Fitting a nanobody to a DUF2203 protein

The surface this nanobody covers is a patch of helices with strands and loops along its side, where hydrophobic side chains lie among charged ones. It belongs to our target, a DUF2203 domain-containing protein from Vulgatibacter. Every structure and outcome here is computed, and none has been checked by experiment.

The target sequence is: MPSRLFSQSEANSLVPTLQLSFATISEMRSGVEELLADLASGDPTRIAGILRGEEPVPPGEEPRIEKLQSLIVELGEAVESVVAQGVIIQELDPGMVDFPSLFDGRVVLLSWQYGEHAVEYFHELDDGFESRAPLPDAHPVLH

The starting binder is: QVQLQESGGGLVQPGGSLRLSCAASGTILYLGLMGWYRQAPGKERELVASIFLDIFKSYAESVEGRFTISRDNVKNTLYLQMNSLKPEDTAMYYCRDEMKGSWGQGTQVTVSS

Structure prediction before any mutation:
């Protein structure tokens, strides 16, 4: 069960903060992606082992690996700050977020994508973000 | 902390398909480098597929084009879709949260004629 249920009004109150958060998250995600593309050790098994500290860092890649680890930590902290609000992150770039909500006696997901001015869509728990539909006009979400 | 539970294994004929699930009890799939591993009898555990955020997915050469890793952040569940299964794919399959080092208990996949 979700740790928090949102009304549309409550979800909308987070939108300004989420816009700022995902601008920062998008920058950090791009940095991670760039560092991964620059690593000469492209073997996925080896990269995973290096990040876990179970494989040695290849000579000459130490600064990039250290930067990658640091940036992953920073990205993780930014993501955790968003998730701590009770929000579900679907994508980091573009930022795509679901808010658990109660609608007609059932739990649904209010949805928001970075750049949208307000929370205006929802989808069912078993549906994807892409299946979202407009919220009915001015209808209360029970809270 | 994070606990991982695999399911979806079973007995299947060569050429068949299975979808493995890894349910996470915790908040972690959003942040993770996640992997599927397998261990056949008498062999070492090997990485089969990995997924990092929405940035990359990677696969062992032996499964490339046949297996697909994915996740559902609402259900906090990692998946491995396995198509065109071969007897060589027979193994115990495990999911792992690579950032925390956590392992699931495993689910057996057996491909036999």
């Amino acid at each position: 069960m979700p740790s928090r249920l949102f009304s549309q009004s409550e979800a909308n109150s987070l939108v300004p903060t989420l816009q700022l958060s995902f601008a920062t998250i998008s920058e950090m995600r791009s940095g991670v992606e760039e560092l991964l593309a620059d690593l000469a050790s492209g073997d996925p098994t080896r990269i995973a082992g290096i990040l876990r500290g179970e494989e040695p860092v290849p000579p000459g890649e130490e600064p990039r690996i250290e930067k990658l680890q640091s940036l992953i930590v920073e990205l993780g902290e930014a993501v955790e700050s968003v998730v701590a609000q009770g929000v579900i992150i679907q994508e980091l770039d573009p930022g795509m977020v679901d808010f658990p909500s109660l609608f007609d006696g059932r739990v649904v997901l209010l949805s928001w994508q970075y750049g949208e001015h307000a929370v205006e869509y929802f989808h069912e728990l078993d549906d994807g973000f892409e299946s979202r539909a407009p919220l009915p006009d001015a209808h209360p979400v029970l809270h | 902390q994070v606990q991982l539970q695999e399911s979806g294994g079973g007995l299947v004929q060569p050429g068949g398909s299975l979808r493995l699930s890894c349910a996470a009890s915790g908040t972690i799939l959003y942040l993770g480098l996640m992997g599927w591993y397998r261990q056949a009898p008498g062999k070492e555990r090997e990485l089969v597929a990995s997924i990092f955020l929405d940035i990359f997915k990677s696969y062992a050469e032996s499964v490339e084009g046949r297996f697909t890793i994915s996740r559902d952040n609402v259900k906090n569940t990692l998946y491995l879709q396995m198509n065109s299964l071969k007897p060589e794919d027979t193994a115990m399959y495990y999911c792992r949260d690579e950032m925390k080092g956590s392992w699931g208990q495993g689910t057996q996949v057996t491909v036999s004629s």

Residues are numbered sequentially along each chain, without an antibody numbering scheme. The binder reaches the target with its three variable loops, CDR1, CDR2 and CDR3, and a little of its framework. Each round alters the working design, meaning the best one so far, and is judged against it.

Round 1 pairs S50M in CDR2 with R96D in CDR3. S50 grazes the target's P44, while R96 forms a salt bridge with target E54 but lies near the equally positive R52. Carrying both changes, the binder forms a predicted interaction that roughly matches the starting one, so neither is kept. M50 rests on target A48, D96 pairs with R52, and the binder's Y37 also meets R52. Trading one salt bridge for another may leave little net gain.

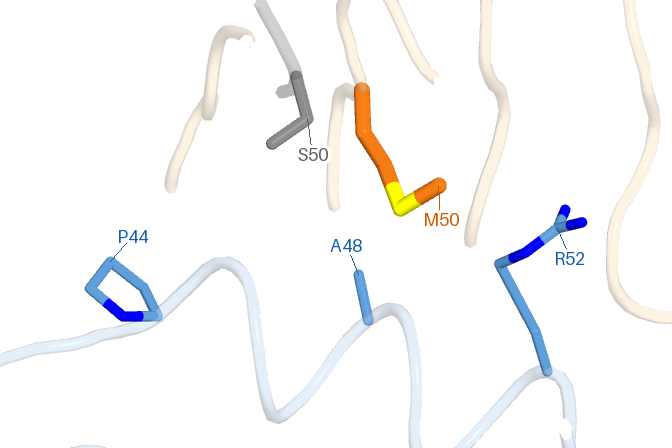
S50M beside target P44, A48 and R52, with the old side chain in gray, the new one in orange and target residues in blue. These views use one predicted model apiece and draw its polar contacts as dashes; some don't hold up in repeat predictions, and the text doesn't count them.

Round 2 makes I55W in CDR2, where isoleucine lies against R29, V32 and E33 on a target helix. After this change, the binder is predicted to hold on more loosely. Tryptophan reaches R29 and E33 but misses V32, and the binder's D54 loses its backbone hydrogen bond to R29. The bulky ring probably fits this helix less neatly.

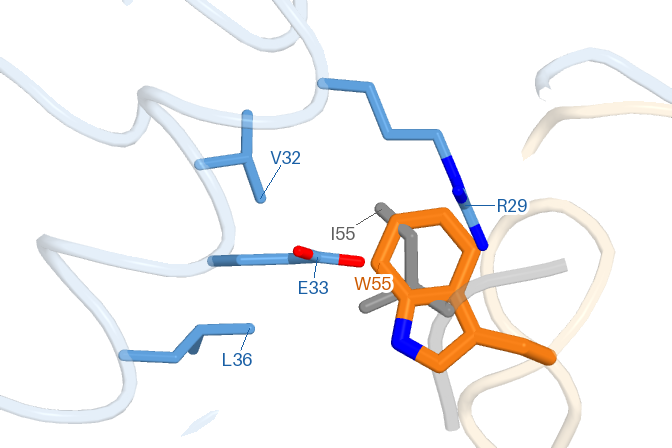
I55W with target R29, V32, E33 and L36.

Round 3 combines Y30W in CDR1 with D54H in CDR2. Y30 only brushes target V79, V83 and I89. D54 sits against target R29, making a salt bridge and a backbone hydrogen bond, with the negative E91 nearby. This variant is expected to lose a great deal of affinity. It cannot be placed reliably on the target, so there are no contacts to interpret. Removing the charge opposite R29 is a plausible cause, though either change could be responsible.

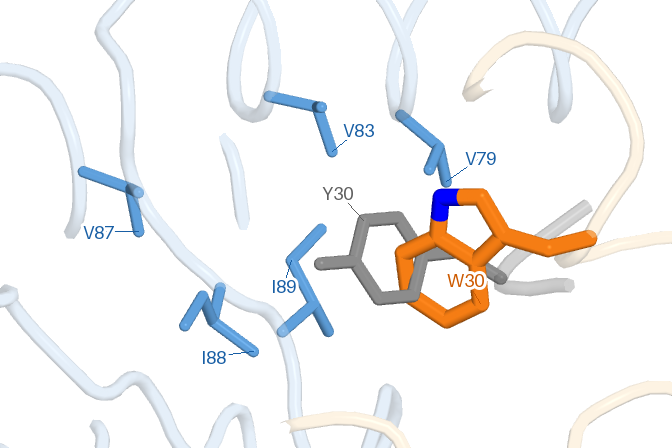
Y30W laid onto the earlier design's pose, near target V79, V83 and I89.

Round 4 tries Y30R alone, replacing the tyrosine that skims target V79, V83 and I89. With arginine there, the modelled interaction is weaker than the working design's. R30 finds no stable partner, although the binder's L33 picks up target P44. A charged tip likely suits these hydrophobic neighbours poorly.

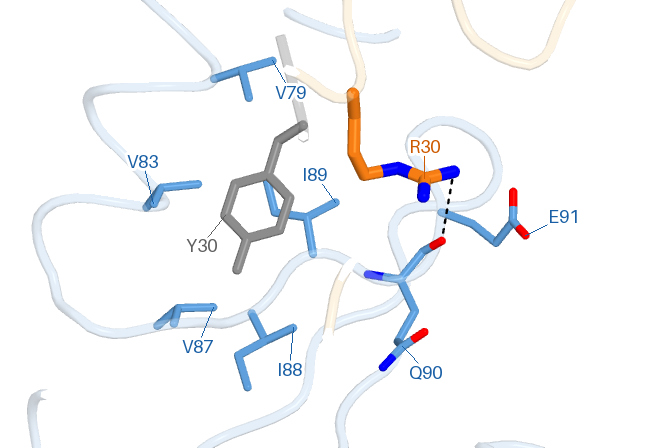
Y30R near target V79, V83, I89 and E91.

Round 5 makes S50G, removing the CDR2 side chain that lightly touches target P44. The binder is predicted to hold on about as tightly as before, and serine stays. Glycine makes no lasting contact, and the binder's F52 comes away from target I72. The serine seems to contribute little.

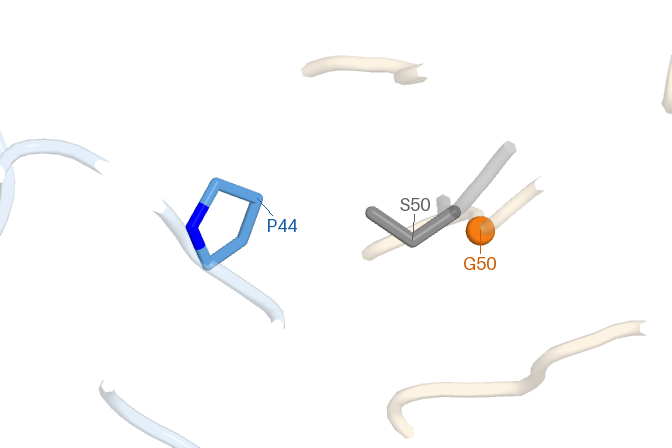
S50G beside target P44.

Round 6 brings M99F to CDR3, where methionine leans on the target's I72. The variant is expected to gain affinity, and it becomes the working design. Phenylalanine keeps I72 and also reaches target A48. Its broad, rigid ring probably fills the hydrophobic space between these helical residues more fully.

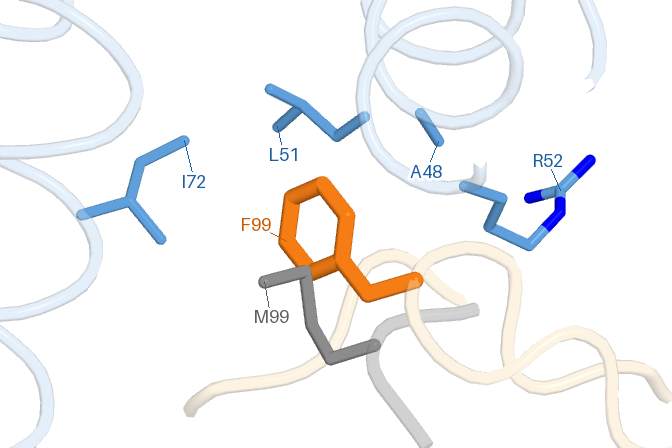
M99F among target A48, L51, R52 and I72.

Round 7 tests Y30M in CDR1. In the current model, Y30 lies against target I89 and L92 and hydrogen bonds to the backbone of L92. Carrying Y30M, the binder forms a stronger predicted interaction, so this change joins M99F in the working design. Methionine retains both hydrophobic partners without the hydrogen bond. The contacts alone do not explain the gain, though a flexible chain may settle here more easily than a ring.

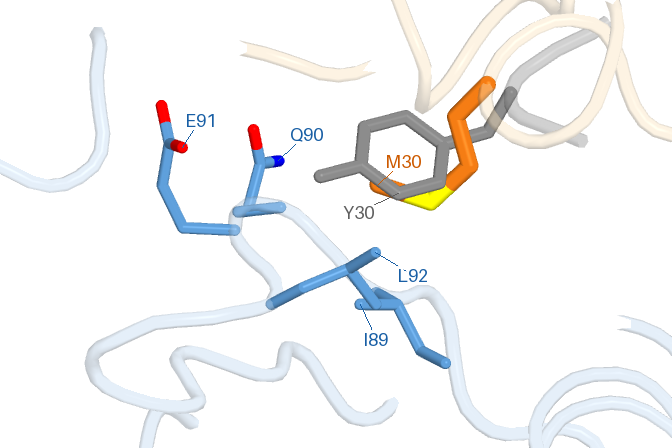
Y30M alongside target I89, Q90, E91 and L92.

Round 8 makes D54Y in CDR2, replacing the aspartate that pairs with target R29 and sits near E91. Afterwards, the binder is predicted to hold on far more loosely than the working design. Tyrosine lies against target E91 and L92, but the salt bridge is gone. New packing and relief from a nearby like charge apparently cannot make up for it.

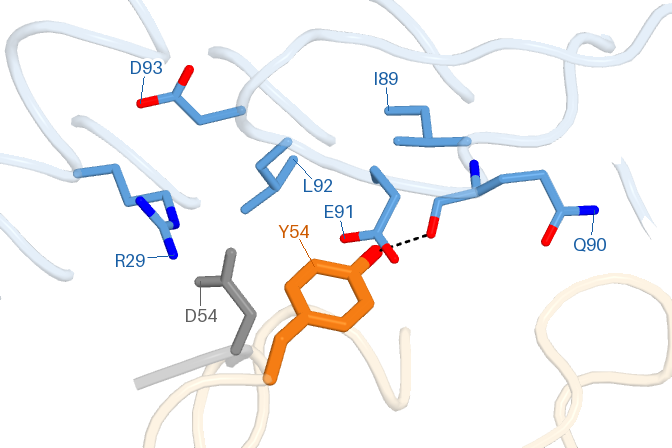
D54Y with target R29, E91, L92 and D93.

Round 9 couples D54P in CDR2 with R96S in CDR3. D54 bridges to target R29, and R96 sits close to the positive target R52. The variant is expected to suffer a large loss of affinity. Proline scarcely reaches target E91, serine has no steady partner, and the binder's F52 and L53 leave target I72 and L75, respectively. The missing salt bridge is again a likely cause, but proline's rigid backbone or R96S could contribute.

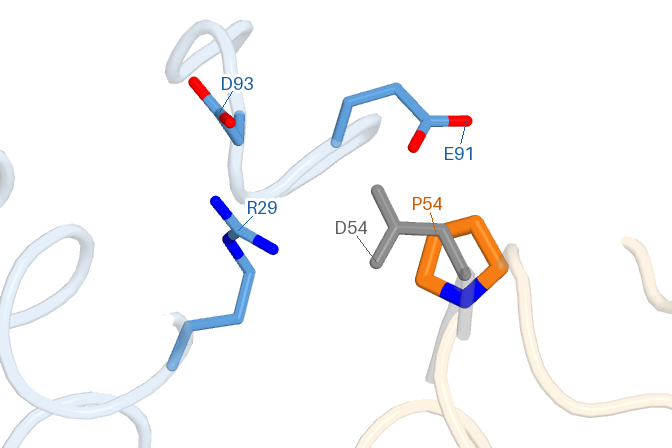
D54P near target R29, E91 and D93.

Round 10 introduces M30V in CDR1 and F52L in CDR2. M30 touches target I89 and L92, while F52 spans target V32, L36 and I72. With this pair, the computed interaction is weaker. Valine keeps only L92, leucine just brushes L36, and the binder's L33 loses target T45. Both replacements may be too small for their sites, although their effects cannot be separated.

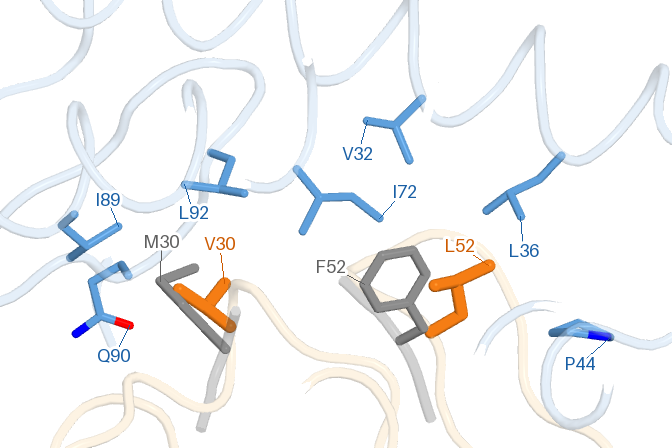
F52L and M30V with target V32, L36, I72, I89 and L92.

Round 11 makes L33I in CDR1, where leucine rests on target P44 and T45. After the swap, the binder's predicted hold is looser. Isoleucine touches P44 and A48 instead, and the binder's S50, F52 and F56 gain contacts at or near P44. However, the binder's F99 loses target A48 and I72. Branching closer to the backbone may shift the fit at that ring's expense.

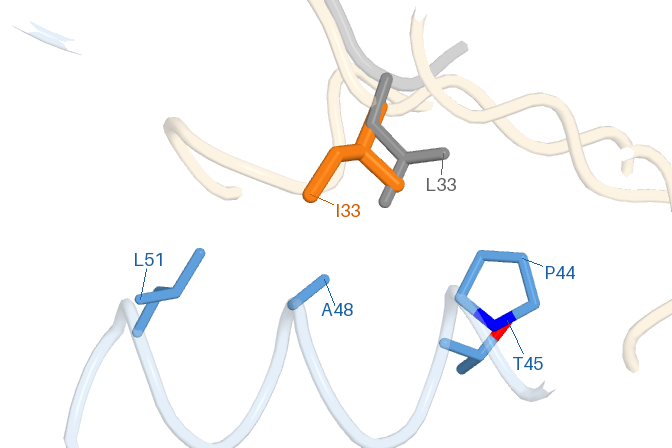
L33I beside target P44, T45, A48 and L51.

Round 12 changes CDR2 with L53M and I55K. L53 contacts target L75, and I55 lies along target R29, V32 and E33. This variant is predicted to lose affinity. Methionine moves to R29 and lysine forms a salt bridge with E33, but the bridge from the binder's D54 to R29 disappears, as does its F52 contact with target I72. The new charge pair seems a poor trade, whichever change drives the rearrangement.

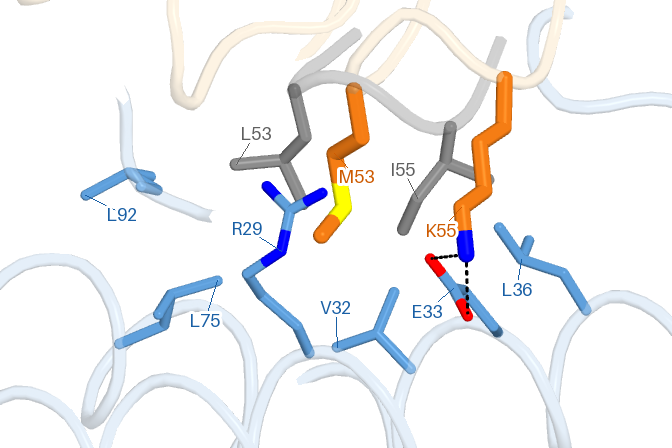
I55K and L53M with target R29, V32, E33 and L75.

Round 13 joins L31V in CDR1 to F52N in CDR2. L31 covers target G76 and V79, and F52 sits against target V32, L36 and I72. Carrying both, the binder makes a weaker modelled interaction. Valine still finds target L75 and V79, whereas asparagine makes no consistent contact. Despite some new packing elsewhere, taking the ring off a hydrophobic patch is the likelier cost, though neither change is tested alone.

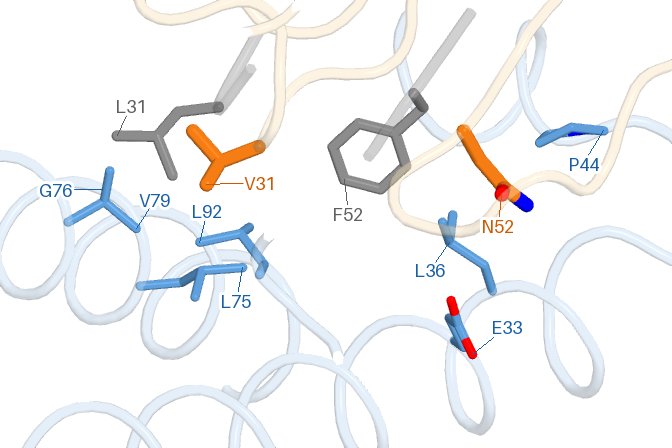
L31V and F52N near target L36, L75, G76 and V79.

Round 14 tries D54G, removing the CDR2 side chain that pairs with target R29 near E91. With glycine in its place, the binder is expected to grip much more loosely. G54 has no stable contact, and among other shifts the neighbouring I55 loses target E33. Since tyrosine and glycine both fare badly on their own, the missing negative charge is a better explanation than size.

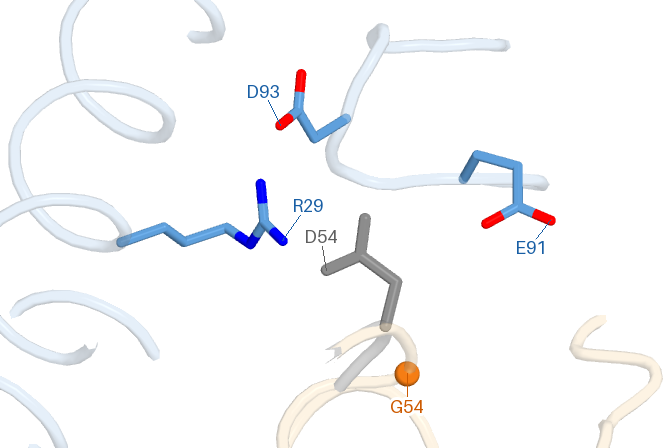
D54G with target R29, E91 and D93.

Round 15 makes M30I in CDR1, where methionine lies on target I89 and L92. The variant is predicted to keep about the same affinity, so the working design retains methionine. Isoleucine contacts target Q90, E91 and L92. The binder's D54 regains its backbone hydrogen bond to target R29, while its F52 loses target I72. Gains and losses may cancel, suggesting that this site accepts another nonpolar chain of similar size.

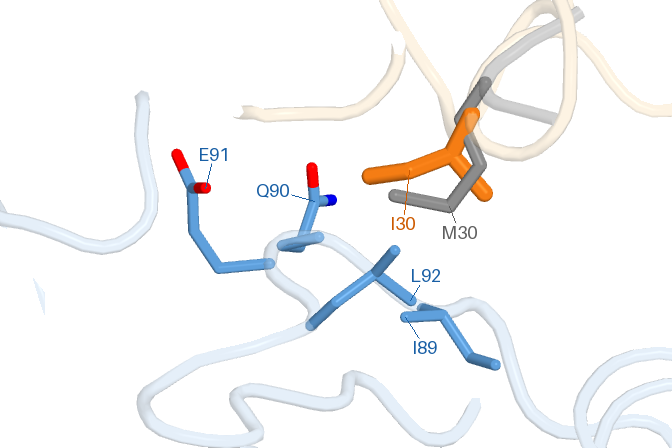
M30I alongside target I89, Q90, E91 and L92.

Round 16 tests L33T, at the CDR1 leucine that meets target P44 and T45. With threonine, the computed interaction is far weaker than the working design's. T33 only skims target P44 and A48, and the binder's L53 loses target L75. Threonine branches near the backbone like isoleucine, but is also smaller and more polar, which may explain the heavier penalty.

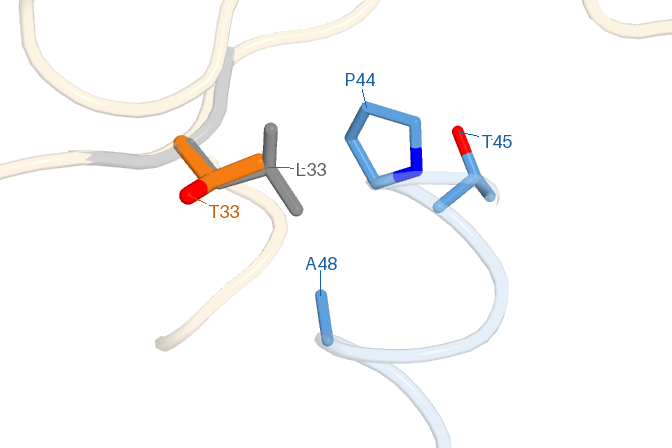
L33T beside target P44, T45 and A48.

Round 17 pairs L31I in CDR1 with S50E in CDR2. L31 rests on target G76 and V79, and S50 now makes glancing contact with target T45. After these changes, the binder is predicted to hold on more tightly, and both are kept. I31 has the same partners as leucine, while E50 forms a salt bridge with target R52. The binder's E98 also settles against R52, its R96 is no longer close to that charge, and its L33 leaves P44 and T45. Better charge matching around R52 is a plausible reason, but L31I may share the credit.

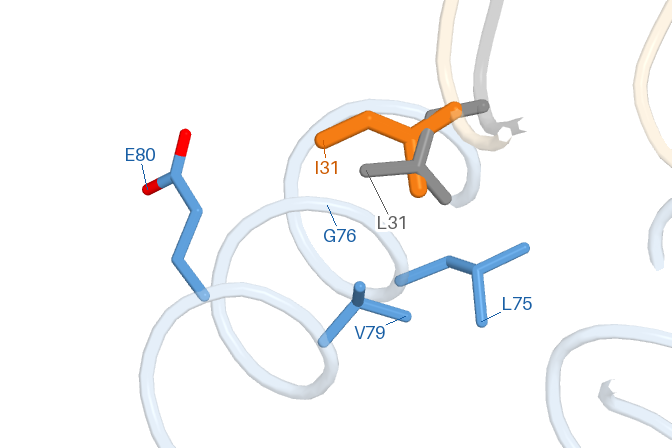
L31I with target L75, G76, V79 and E80.

The best design overall carries Y30M, L31I, S50E and M99F. Its interface is modelled with confidence, and its predicted binding is far better than the starting binder's.

Its sequence is: QVQLQESGGGLVQPGGSLRLSCAASGTILMIGLMGWYRQAPGKERELVAEIFLDIFKSYAESVEGRFTISRDNVKNTLYLQMNSLKPEDTAMYYCRDEFKGSWGQGTQVTVSS

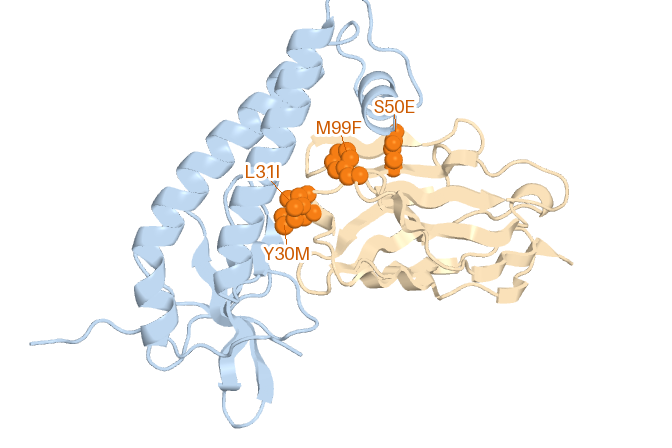
The whole final complex, with the target in pale blue, the binder in pale orange and the side chains that differ from the start as orange spheres.

Against this target, the predictions favor well-fitted hydrophobic side chains, together with acids facing the target's arginines. The clearest preference is for aspartate at binder position 54, opposite target R29, since every variant that replaces it fares far worse. Glutamate at 50, facing target R52, is favored in company with isoleucine at 31 over target G76 and V79. A bridge to R52 is no guarantee, however, as the variant making one from position 96 only breaks even.

For packing, the models prefer phenylalanine at binder position 99, against target L51 and I72 in the final complex, and support keeping it at 52, against target V32, L36 and I72. Position 30 suits methionine or isoleucine beside target L92, while leucine does best at 33 and isoleucine at 55. The predictions argue against arginine at 30, isoleucine or threonine at 33 and tryptophan at 55. Less certainly, because the evidence comes from paired changes, they also discourage shrinking the binder's F52 or adding a new salt bridge at the cost of the one between its D54 and the target's R29.